Nanobody Design Against a 2Fe-2S Ferredoxin

The target is a 2Fe-2S ferredoxin from Alphaproteobacteria, a member of a family of small iron-sulfur electron carriers. The site combines short helices with neighboring loops, and the binder is a nanobody of 126 residues.

Target sequence: MVLVSYVADNGTVHEVAASVGISLMEAAAMNDVPGIEGDCGGFCACGTCHCYVDESDAAILPDMHELERATLDFAYDVTERSRLACQIPITEQMDGIRVRLPARQY

Starting nanobody sequence: QVQLQESGGGLVQAGGSLRLSCAASERSDSIQLSGWFRQGPGKEREFAAAISLSGVFTYYADSVKGRFTISRDNDKNTVYLQMNSLKPDDTAVYYCAAAEYFPPSAEYFEELADYWGQGTQVTVSS

Co-folded model of the target and the binder:
């Protein structure tokens, strides 16, 4: 189990104890974290699991797949810190990671 | 290396039920999506159903929604497809598939699947 913090746009923090191996999207959904959806006609194809990960944590994330980049083109308020939560399986190295959520997903 | 083996296929009358199983040779925490494709006579292989690692997300093709249910038992490294209200059009070879990369769509799931089973025949007679 690792601790993940989802930080809402308004500053509210949702702390979640999550199993290693499931994605950041799955952990959020299992714990009813608002602001991260993952359902836009299936498979997160419209970028509704959009989140921001701080530069200090960038090295522990998997590389962004070309298909993730293409899907992010449809997300709201994309920045250089943007990732899709469904593409980030939780690892032991992520204990204490903070994931910021956009104001809305579309 | 993970190997997938389907079972549970067979001959059934229209309106009947079958449960397919897809057993993985070993546990793999890197698999993000597991699911089923099917290929009917003279048809291209098509997506049927998928389930995320935790089971919290399930996805179905429109043609099977309400009739098929995908589930998983991670203690047994097995994914199941419960097929109810079977129709002759459901006749196909059913393939289990799994992907380490969570695909953005059913089309990409077929393209990106890292592991495939050998297939099990389901025949629905009228």
């Amino acid at each position: 189990m690792v601790l993940v913090s989802y930080v809402a746009d308004n500053g509210t923090v949702h702390e979640v104890a999550a199993s290693v191996g499931i994605s950041l999207m799955e952990a959020a959904a299992m714990n009813d974290v608002p602001g991260i959806e993952g359902d836009c006609g299936g498979f997160c194809a419209c970028g509704t699991c959009h989140c921001y990960v701080d530069e200090s944590d960038a090295a522990i994330l998997p590389d962004m797949h070309e298909l993730e980049r293409a899907t992010l083109d449809f997300a709201y308020d994309v920045t250089e810190r943007s990732r899709l939560a469904c593409q980030i399986p939780i690892t032991e190295q992520m204990d204490g990671i903070r994931v910021r959520l956009p104001a809305r997903q579309y | 290396q993970v190997q997938l083996q389907e079972s549970g296929g067979g001959l059934v009358q229209a309106g009947g039920s079958l449960r397919l199983s897809c057993a993985a040779s070993e546990r793999s925490d890197s698999i993000q999506l597991s699911g089923w494709f099917r290929q009917g006579p003279g048809k291209e292989r098509e997506f049927a159903a998928a389930i995320s690692l935790s089971g919290v997300f399930t996805y179905y093709a429109d043609s099977v929604k309400g009739r098929f249910t995908i589930s998983r038992d991670n203690d047994k490294n097995t994914v199941y497809l419960q097929m109810n209200s079977l129709k002759p059009d459901d006749t196909a070879v059913y393939y289990c598939a799994a992907a380490e990369y969570f695909p953005p769509s059913a089309e990409y799931f077929e393209e990106l699947a890292d592991y495939w089973g050998q297939g099990t025949q389901v025949t629905v007679s009228s």

Residues are numbered sequentially along each chain, without an antibody numbering scheme. In the starting model, the nanobody's CDR1 loop lies by target Gly21 and Pro89, CDR2 meets the helix bearing Met25 and Glu26, and CDR3 extends across Phe43, Leu67 and Gln87. All structures here are computed rather than measured, and the effect of each mutation is inferred from how a predicted interface scores. Mutations always refer to the nanobody, and each candidate is compared with the baseline, the best design up to that point.

1. S105G, in CDR3, leaves the ranking essentially unchanged. Ser105 only grazes target Phe43, and glycine makes similarly faint contact with Phe43 and Ala45, which suggests that the serine side chain contributes little. Nanobody Tyr59 gains a hydrogen bond to the backbone of target Gly38, to no evident benefit. The starting design remains the baseline.

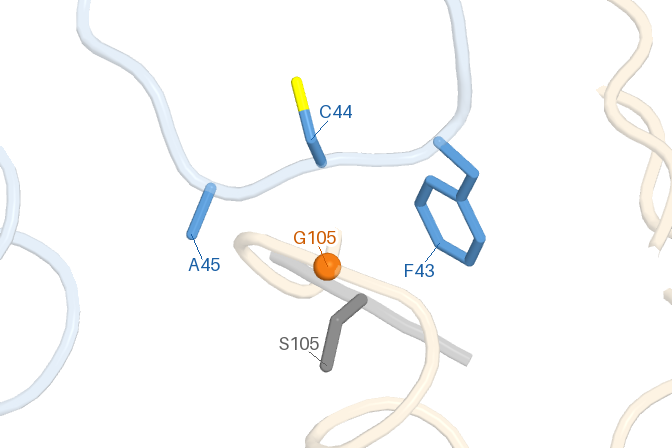
S105G beside target Phe43, Cys44 and Ala45, with the old side chain in gray, the new one in orange and target residues in blue, as in all close-ups. The close-ups each come from a single predicted structure, whose polar contacts are dashed; the text counts only contacts that most of the models share.

2. L53R, in CDR2, ranks higher. Leu53 rests against the target loop at Gly21 and Ile22. Arginine preserves that packing while adding a hydrogen bond to the Gly21 backbone and, through its own main chain, another to target Glu26. A long side chain with a polar tip plausibly suits a surface offering both nonpolar atoms and exposed backbone. Arg53 enters the baseline.

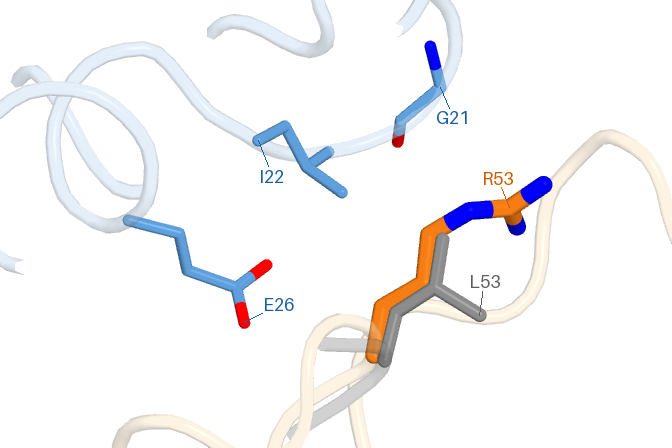
L53R with target Gly21, Ile22 and Glu26.

3. S54T, F57L and S105N together underperform by a wide margin in silico. In the baseline, Ser54 hydrogen-bonds to target Glu26 through both side chain and backbone, while Phe57 covers Met25, Glu26 and Ala29 on the same helix. Threonine's extra methyl may crowd this arrangement, and leucine offers less flat surface than a ring. The candidate cannot be placed reliably on the target, so neither idea can be checked, and it is discarded.

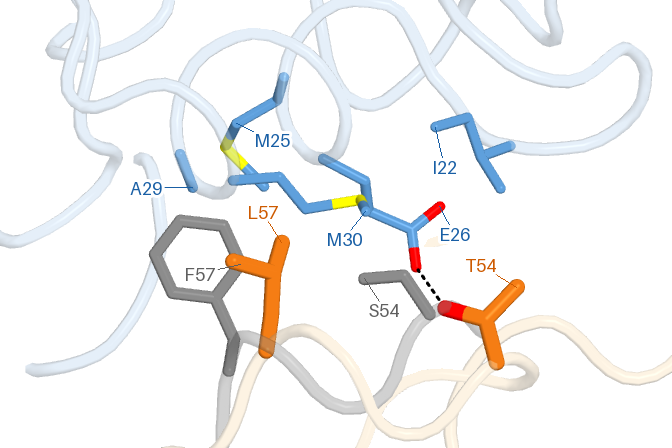
S54T and F57L near target Met25, Glu26, Ala29 and Met30.

4. Q32V, S54N and P104V rank much lower, and the baseline stands. Gln32 in CDR1 hydrogen-bonds to the backbone of target Gly21 and lies against Pro89, but a valine side chain cannot form such a bond. Asparagine lengthens the residue facing target Glu26, and replacing Pro104, which contacts target Leu67, may loosen CDR3. With no dependable model of the complex, these effects cannot be separated.

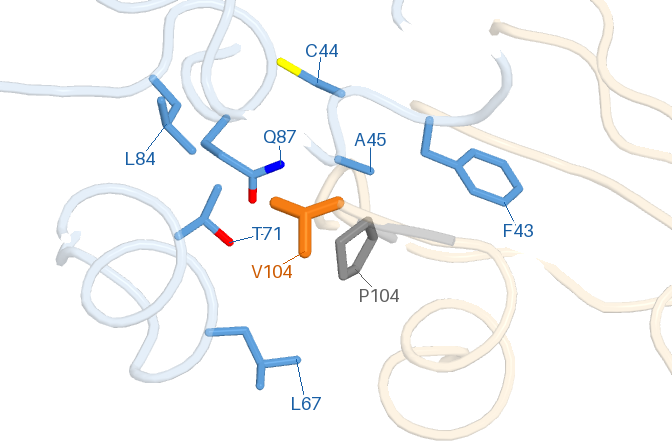
P104V among target Phe43, Cys44, Ala45, Leu67 and Thr71.

5. S52Y, S54K and S105I are computed to be strongly unfavorable and are not kept. Ser52 and Ser54 both hydrogen-bond to target Glu26, and this candidate replaces both with large residues while also enlarging position 105. Lysine might seem a natural partner for glutamate, but a site that accommodates serine may lack room for it. The binding geometry becomes uncertain.

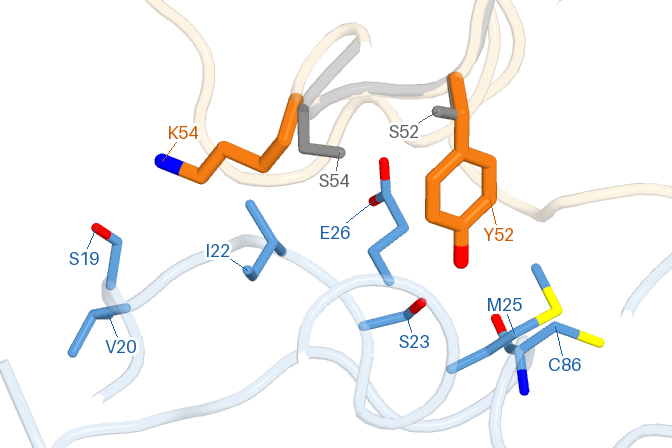
S54K and S52Y, with the variant laid onto the earlier design's pose, near target Ile22, Ser23, Met25 and Glu26.

6. Q32F, S54K and P103V are far inferior by the score. Phenylalanine gives up the side-chain hydrogen bond to target Gly21, and lysine again removes a hydroxyl from beside Glu26. Pro103 only brushes target Phe43 in this baseline, although its ring may help shape CDR3. No trustworthy placement emerges to distinguish these possibilities, and the baseline is retained.

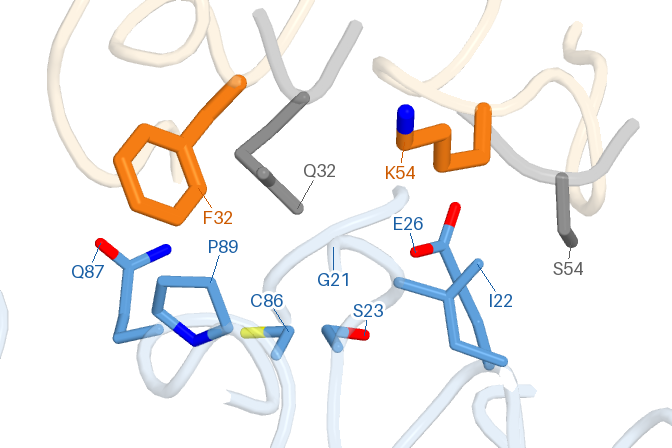
Q32F and S54K with target Gly21, Ile22, Glu26 and Pro89.

7. A50W, S52D and F57W are expected to hurt severely. Ser54 is intact this time, yet the model again finds no convincing orientation. Aspartate at position 52 would bring a negative charge next to target Glu26, where serine supplies a hydrogen bond. The tryptophans add bulk where Ala50 meets target Phe43 and Phe57 meets the helix. Repulsion and crowding are both plausible, and the candidate is dropped.

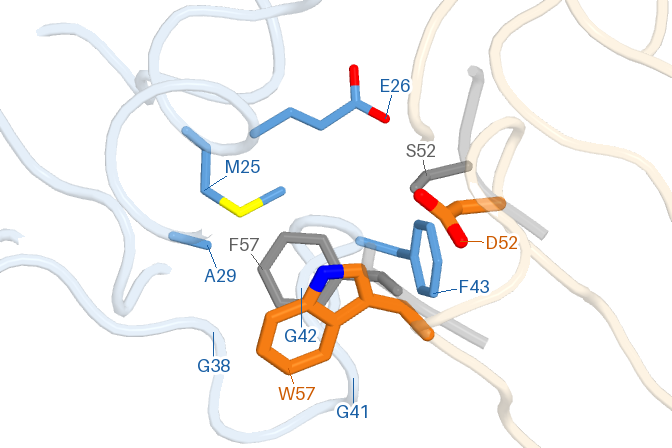
F57W and S52D near target Met25, Glu26, Ala29 and Phe43.

8. Q32I, S54M and G55K fall far below the baseline, which is unchanged. Isoleucine and methionine remove the polar groups that engage target Gly21 and Glu26, respectively. Gly55 has only marginal contact with Glu26, but glycine permits backbone turns that lysine adopts less readily. These explanations remain conjectural because the predicted complex is unreliable.

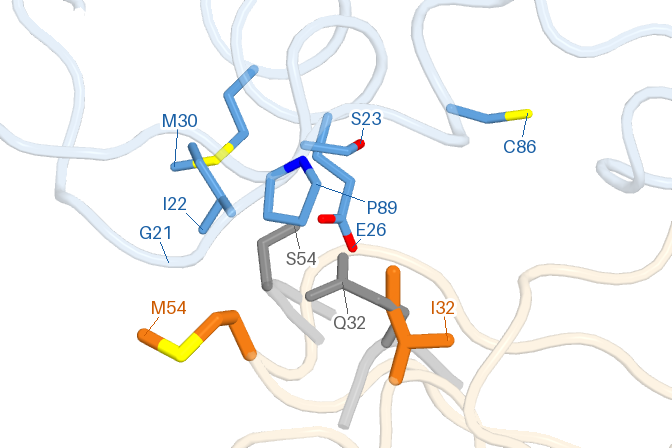
S54M and Q32I with target Gly21, Glu26, Met30 and Pro89.

9. R53K, Y59F and Y108R rank much lower and are set aside. The modelled contacts change surprisingly little. Lys53 keeps the hydrogen bonds to target Gly21 and Glu26 but no longer packs against Ile22. Phe59 retains the contact with target Phe43 and also meets Gly42, while Arg108 lies on Leu67 as tyrosine does. Losing Ile22 may matter, but the contacts do not explain so large a decline.

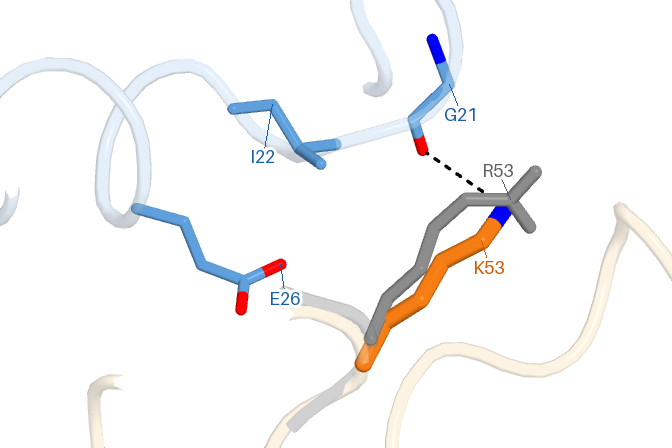
R53K beside target Gly21, Ile22 and Glu26.

10. Y101R, F102Y and A106I, all in CDR3, outperform the baseline in silico and are carried forward. Arg101 keeps the contact with target His65 but loses tyrosine's packing on Gln87 and its hydrogen bond to the Glu68 backbone. Tyr102, like phenylalanine, lies on target Met25 and Cys86 and bonds to Gln87 through its main chain. Ile106 presents a larger nonpolar group to target Phe43. Elsewhere in the nanobody, Pro104 reaches target Thr71 and Leu33 loses Phe43. Fuller packing at position 106, or a positive charge near target Asp63 and Glu68, could contribute, but no single mutation can be credited.

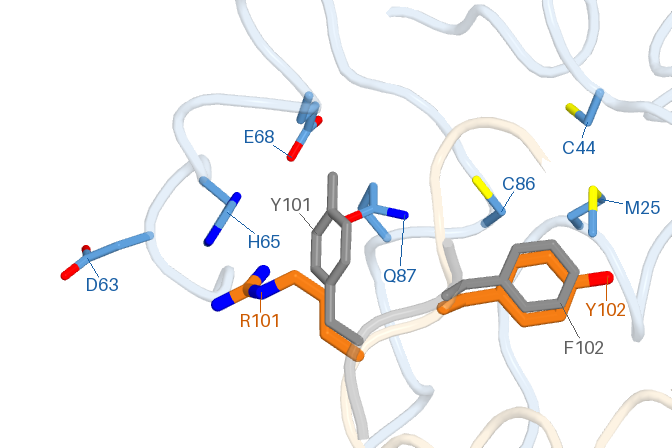
F102Y and Y101R with target Met25, Asp63, His65, Glu68, Cys86 and Gln87.

11. L112I, in CDR3, is inferior by the score. Leu112 packs against target Leu67, whereas isoleucine scarcely reaches it, and nanobody Ser54 also loses its packing against target Glu26. The two isomers are alike in size and hydrophobicity, so the position of the branch probably determines the fit. Leucine is retained.

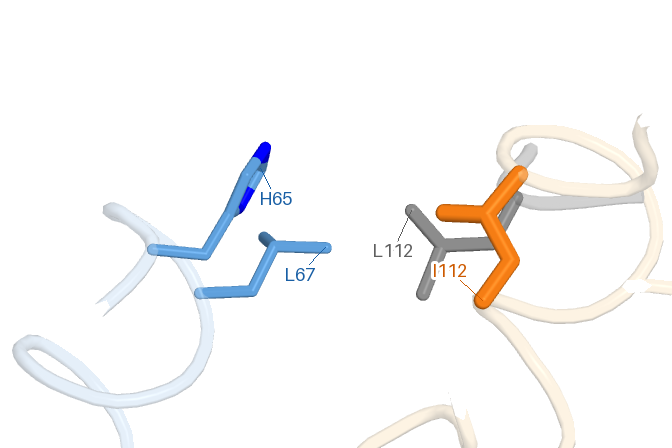
L112I near target His65 and Leu67.

12. Y102L is computed to be highly unfavorable. The main-chain hydrogen bond to target Gln87 survives, but the packing against Met25 and Cys86 disappears. Both phenylalanine and tyrosine reach these sulfur-containing residues, which often associate well with aromatic rings. Since this mutation is made alone, it gives direct support to a role for the ring at position 102, and tyrosine stays.

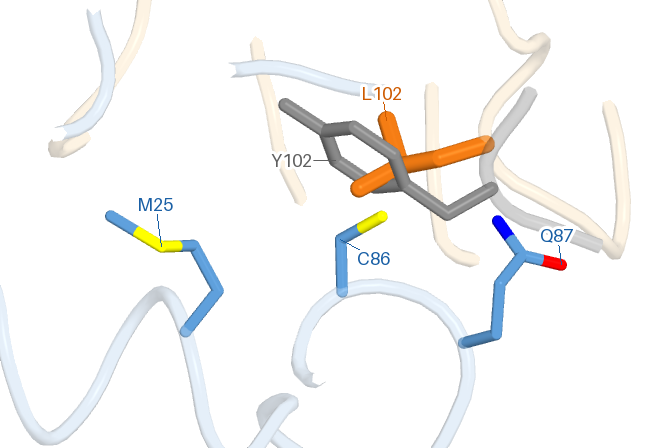
Y102L with target Met25, Cys86 and Gln87.

13. Y59R, S105V and Y108D are about neutral by the score. Arg59 trades tyrosine's contact with target Gly42 for packing on Phe43 and a hydrogen bond to the Cys40 backbone. Val105 and Asp108 preserve their predecessors' contacts with target Ala45 and Leu67. Nanobody Leu33 regains Phe43, Phe57 reaches Gly42, and Tyr102 hydrogen-bonds to the Gly42 backbone. The added contacts bring no net advantage, so the baseline holds.

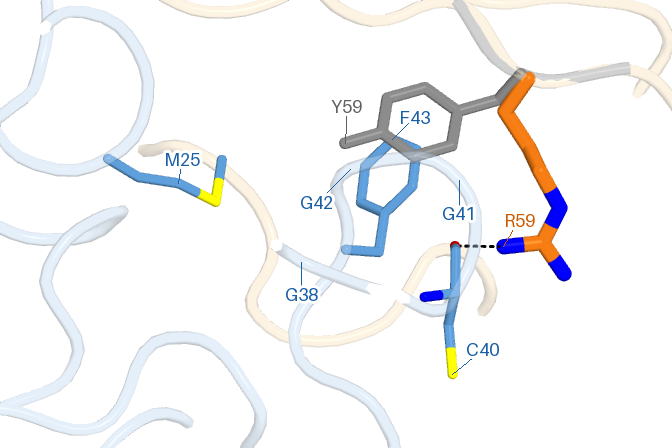
Y59R near target Cys40, Gly41, Gly42 and Phe43.

14. D29L, Y59S and S105A are expected to help, and together they form the new baseline. Position 29 in CDR1 has no persistent target contact before or after. Ser59 meets target Phe43 instead of Gly42, and Ala105 keeps the contact with Ala45. Nanobody Leu33 again recovers Phe43, while Phe57 and Tyr102 engage Gly42. Removing Tyr59 may make room at this target loop, but the same gains appear in the preceding candidate, so they do not by themselves explain the improvement.

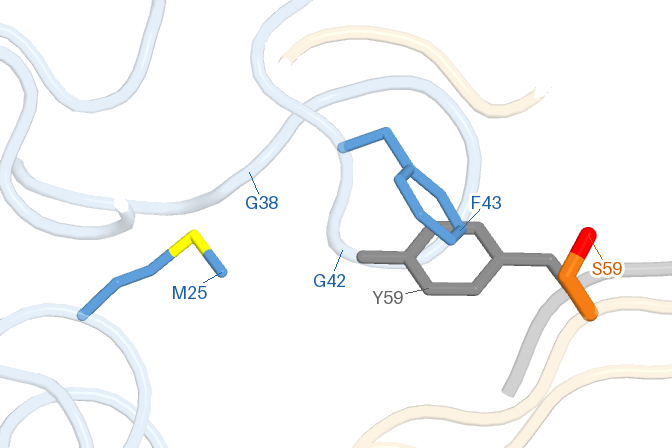
Y59S with target Met25, Gly38, Gly42 and Phe43.

15. Q32W, P104T and I106F underperform heavily in silico and are rejected. Pro104 now packs on target Leu67 and Thr71 and forms backbone hydrogen bonds with Cys44 and Ala45, an arrangement that may depend on proline's rigidity. Tryptophan would disturb the Gln32 contact with target Gly21, and phenylalanine may be too bulky against Phe43. The model gives no firm placement from which to judge.

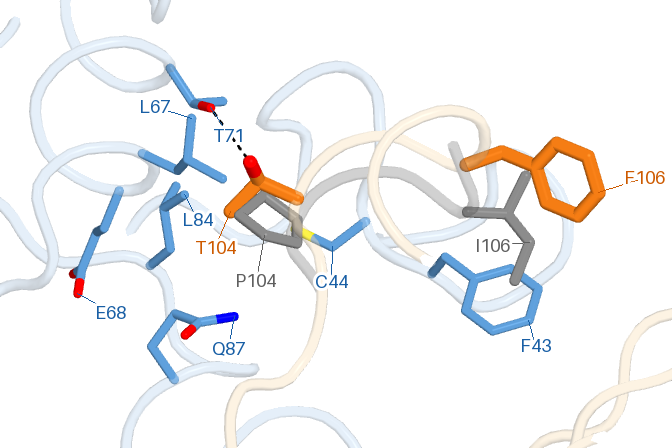
P104T and I106F among target Phe43, Cys44, Leu67 and Thr71.

16. V56G, I106T and L112I rank far lower, leaving the baseline in place. Glycine removes the side chain that covers target Glu26, Ala29 and Met30, and threonine puts a hydroxyl into the nonpolar contact with Phe43. L112I is already unfavorable alone, though less so. Cumulative loss of hydrophobic packing may be why the complex is no longer well defined.

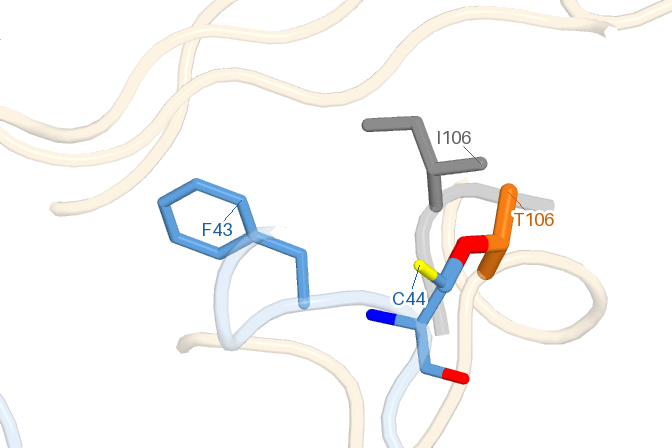
I106T beside target Phe43 and Cys44.

17. R53G, S54N and F57W are expected to hurt considerably and are not adopted. All three alter CDR2. Glycine removes the side chain lying along target Gly21 and Ile22, asparagine replaces the serine bonded to Glu26, and tryptophan enlarges a ring fitted between the helix and target Gly41 and Gly42. The resulting orientation is too uncertain to show which matters most.

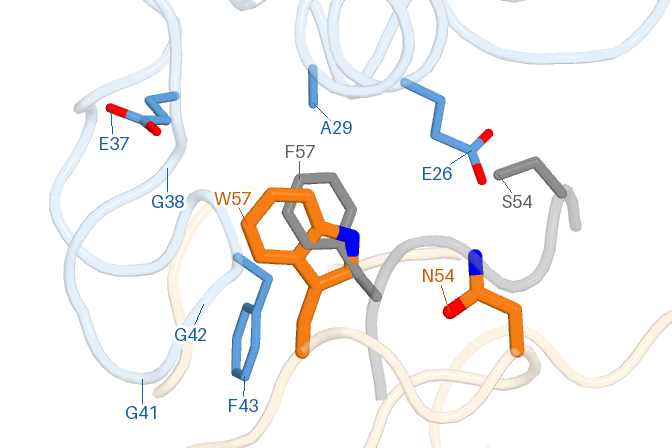
F57W and S54N near target Glu26, Ala29, Gly41 and Gly42.

18. R101W, P103G and A105R are markedly inferior by the score, and the baseline is kept. Tryptophan removes the charge beside target His65, glycine eliminates the proline ring resting on Phe43, and arginine introduces a long side chain next to Ala45. CDR3 may become both more flexible and more crowded, although no credible complex is obtained to confirm this.

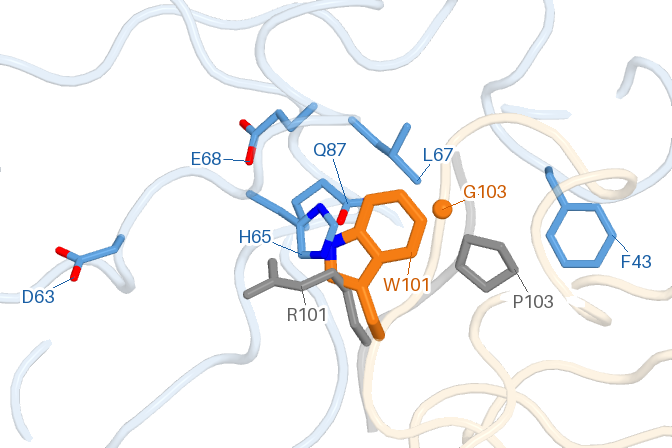
R101W and P103G with target Phe43, His65, Leu67 and Glu68.

The best design overall is candidate 14, which carries D29L, L53R, Y59S, Y101R, F102Y, S105A and A106I. It ranks far higher than the starting nanobody, and its interface is predicted with confidence.

Final nanobody sequence: QVQLQESGGGLVQAGGSLRLSCAASERSLSIQLSGWFRQGPGKEREFAAAISRSGVFTSYADSVKGRFTISRDNDKNTVYLQMNSLKPDDTAVYYCAAAERYPPAIEYFEELADYWGQGTQVTVSS

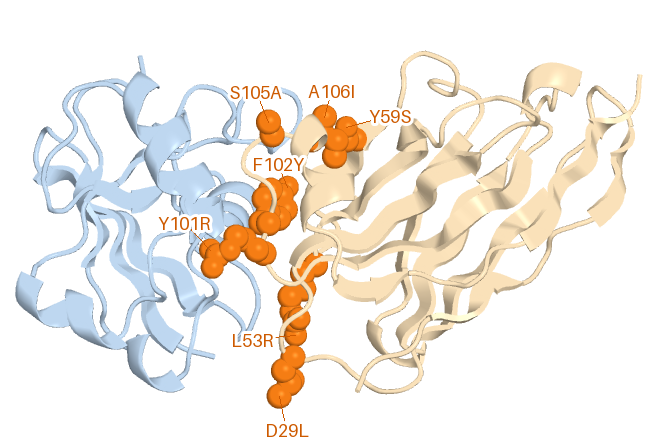
The whole final complex, with the target in pale blue, the nanobody in pale orange and side chains that differ from the start as orange spheres.

The predictions favor a binder that surrounds target Glu26 with small hydrogen-bond donors, as Ser52 and Ser54 do, and covers the rest of that helix with nonpolar side chains such as Val56 and Phe57. Every candidate altering one of these residues ranks far lower, although always in combination with other mutations. At the loop containing target Gly21, the favored residues can both pack and bond to backbone, as Gln32 and Arg53 do.

Single mutations give the clearest evidence, favoring arginine over leucine at position 53, an aromatic ring at 102 against target Met25 and Cys86, and leucine over isoleucine at 112 against Leu67. Target Phe43 is met by nonpolar Leu33, Pro103 and Ile106, with Pro104 holding the adjoining backbone. Positions 59 and 105 appear more permissive. The predictions argue against bulk or negative charge beside Glu26, against replacing the CDR3 prolines at 103 and 104, and against thinning the hydrophobic contacts. They also caution that additional hydrogen bonds do not necessarily raise predicted affinity.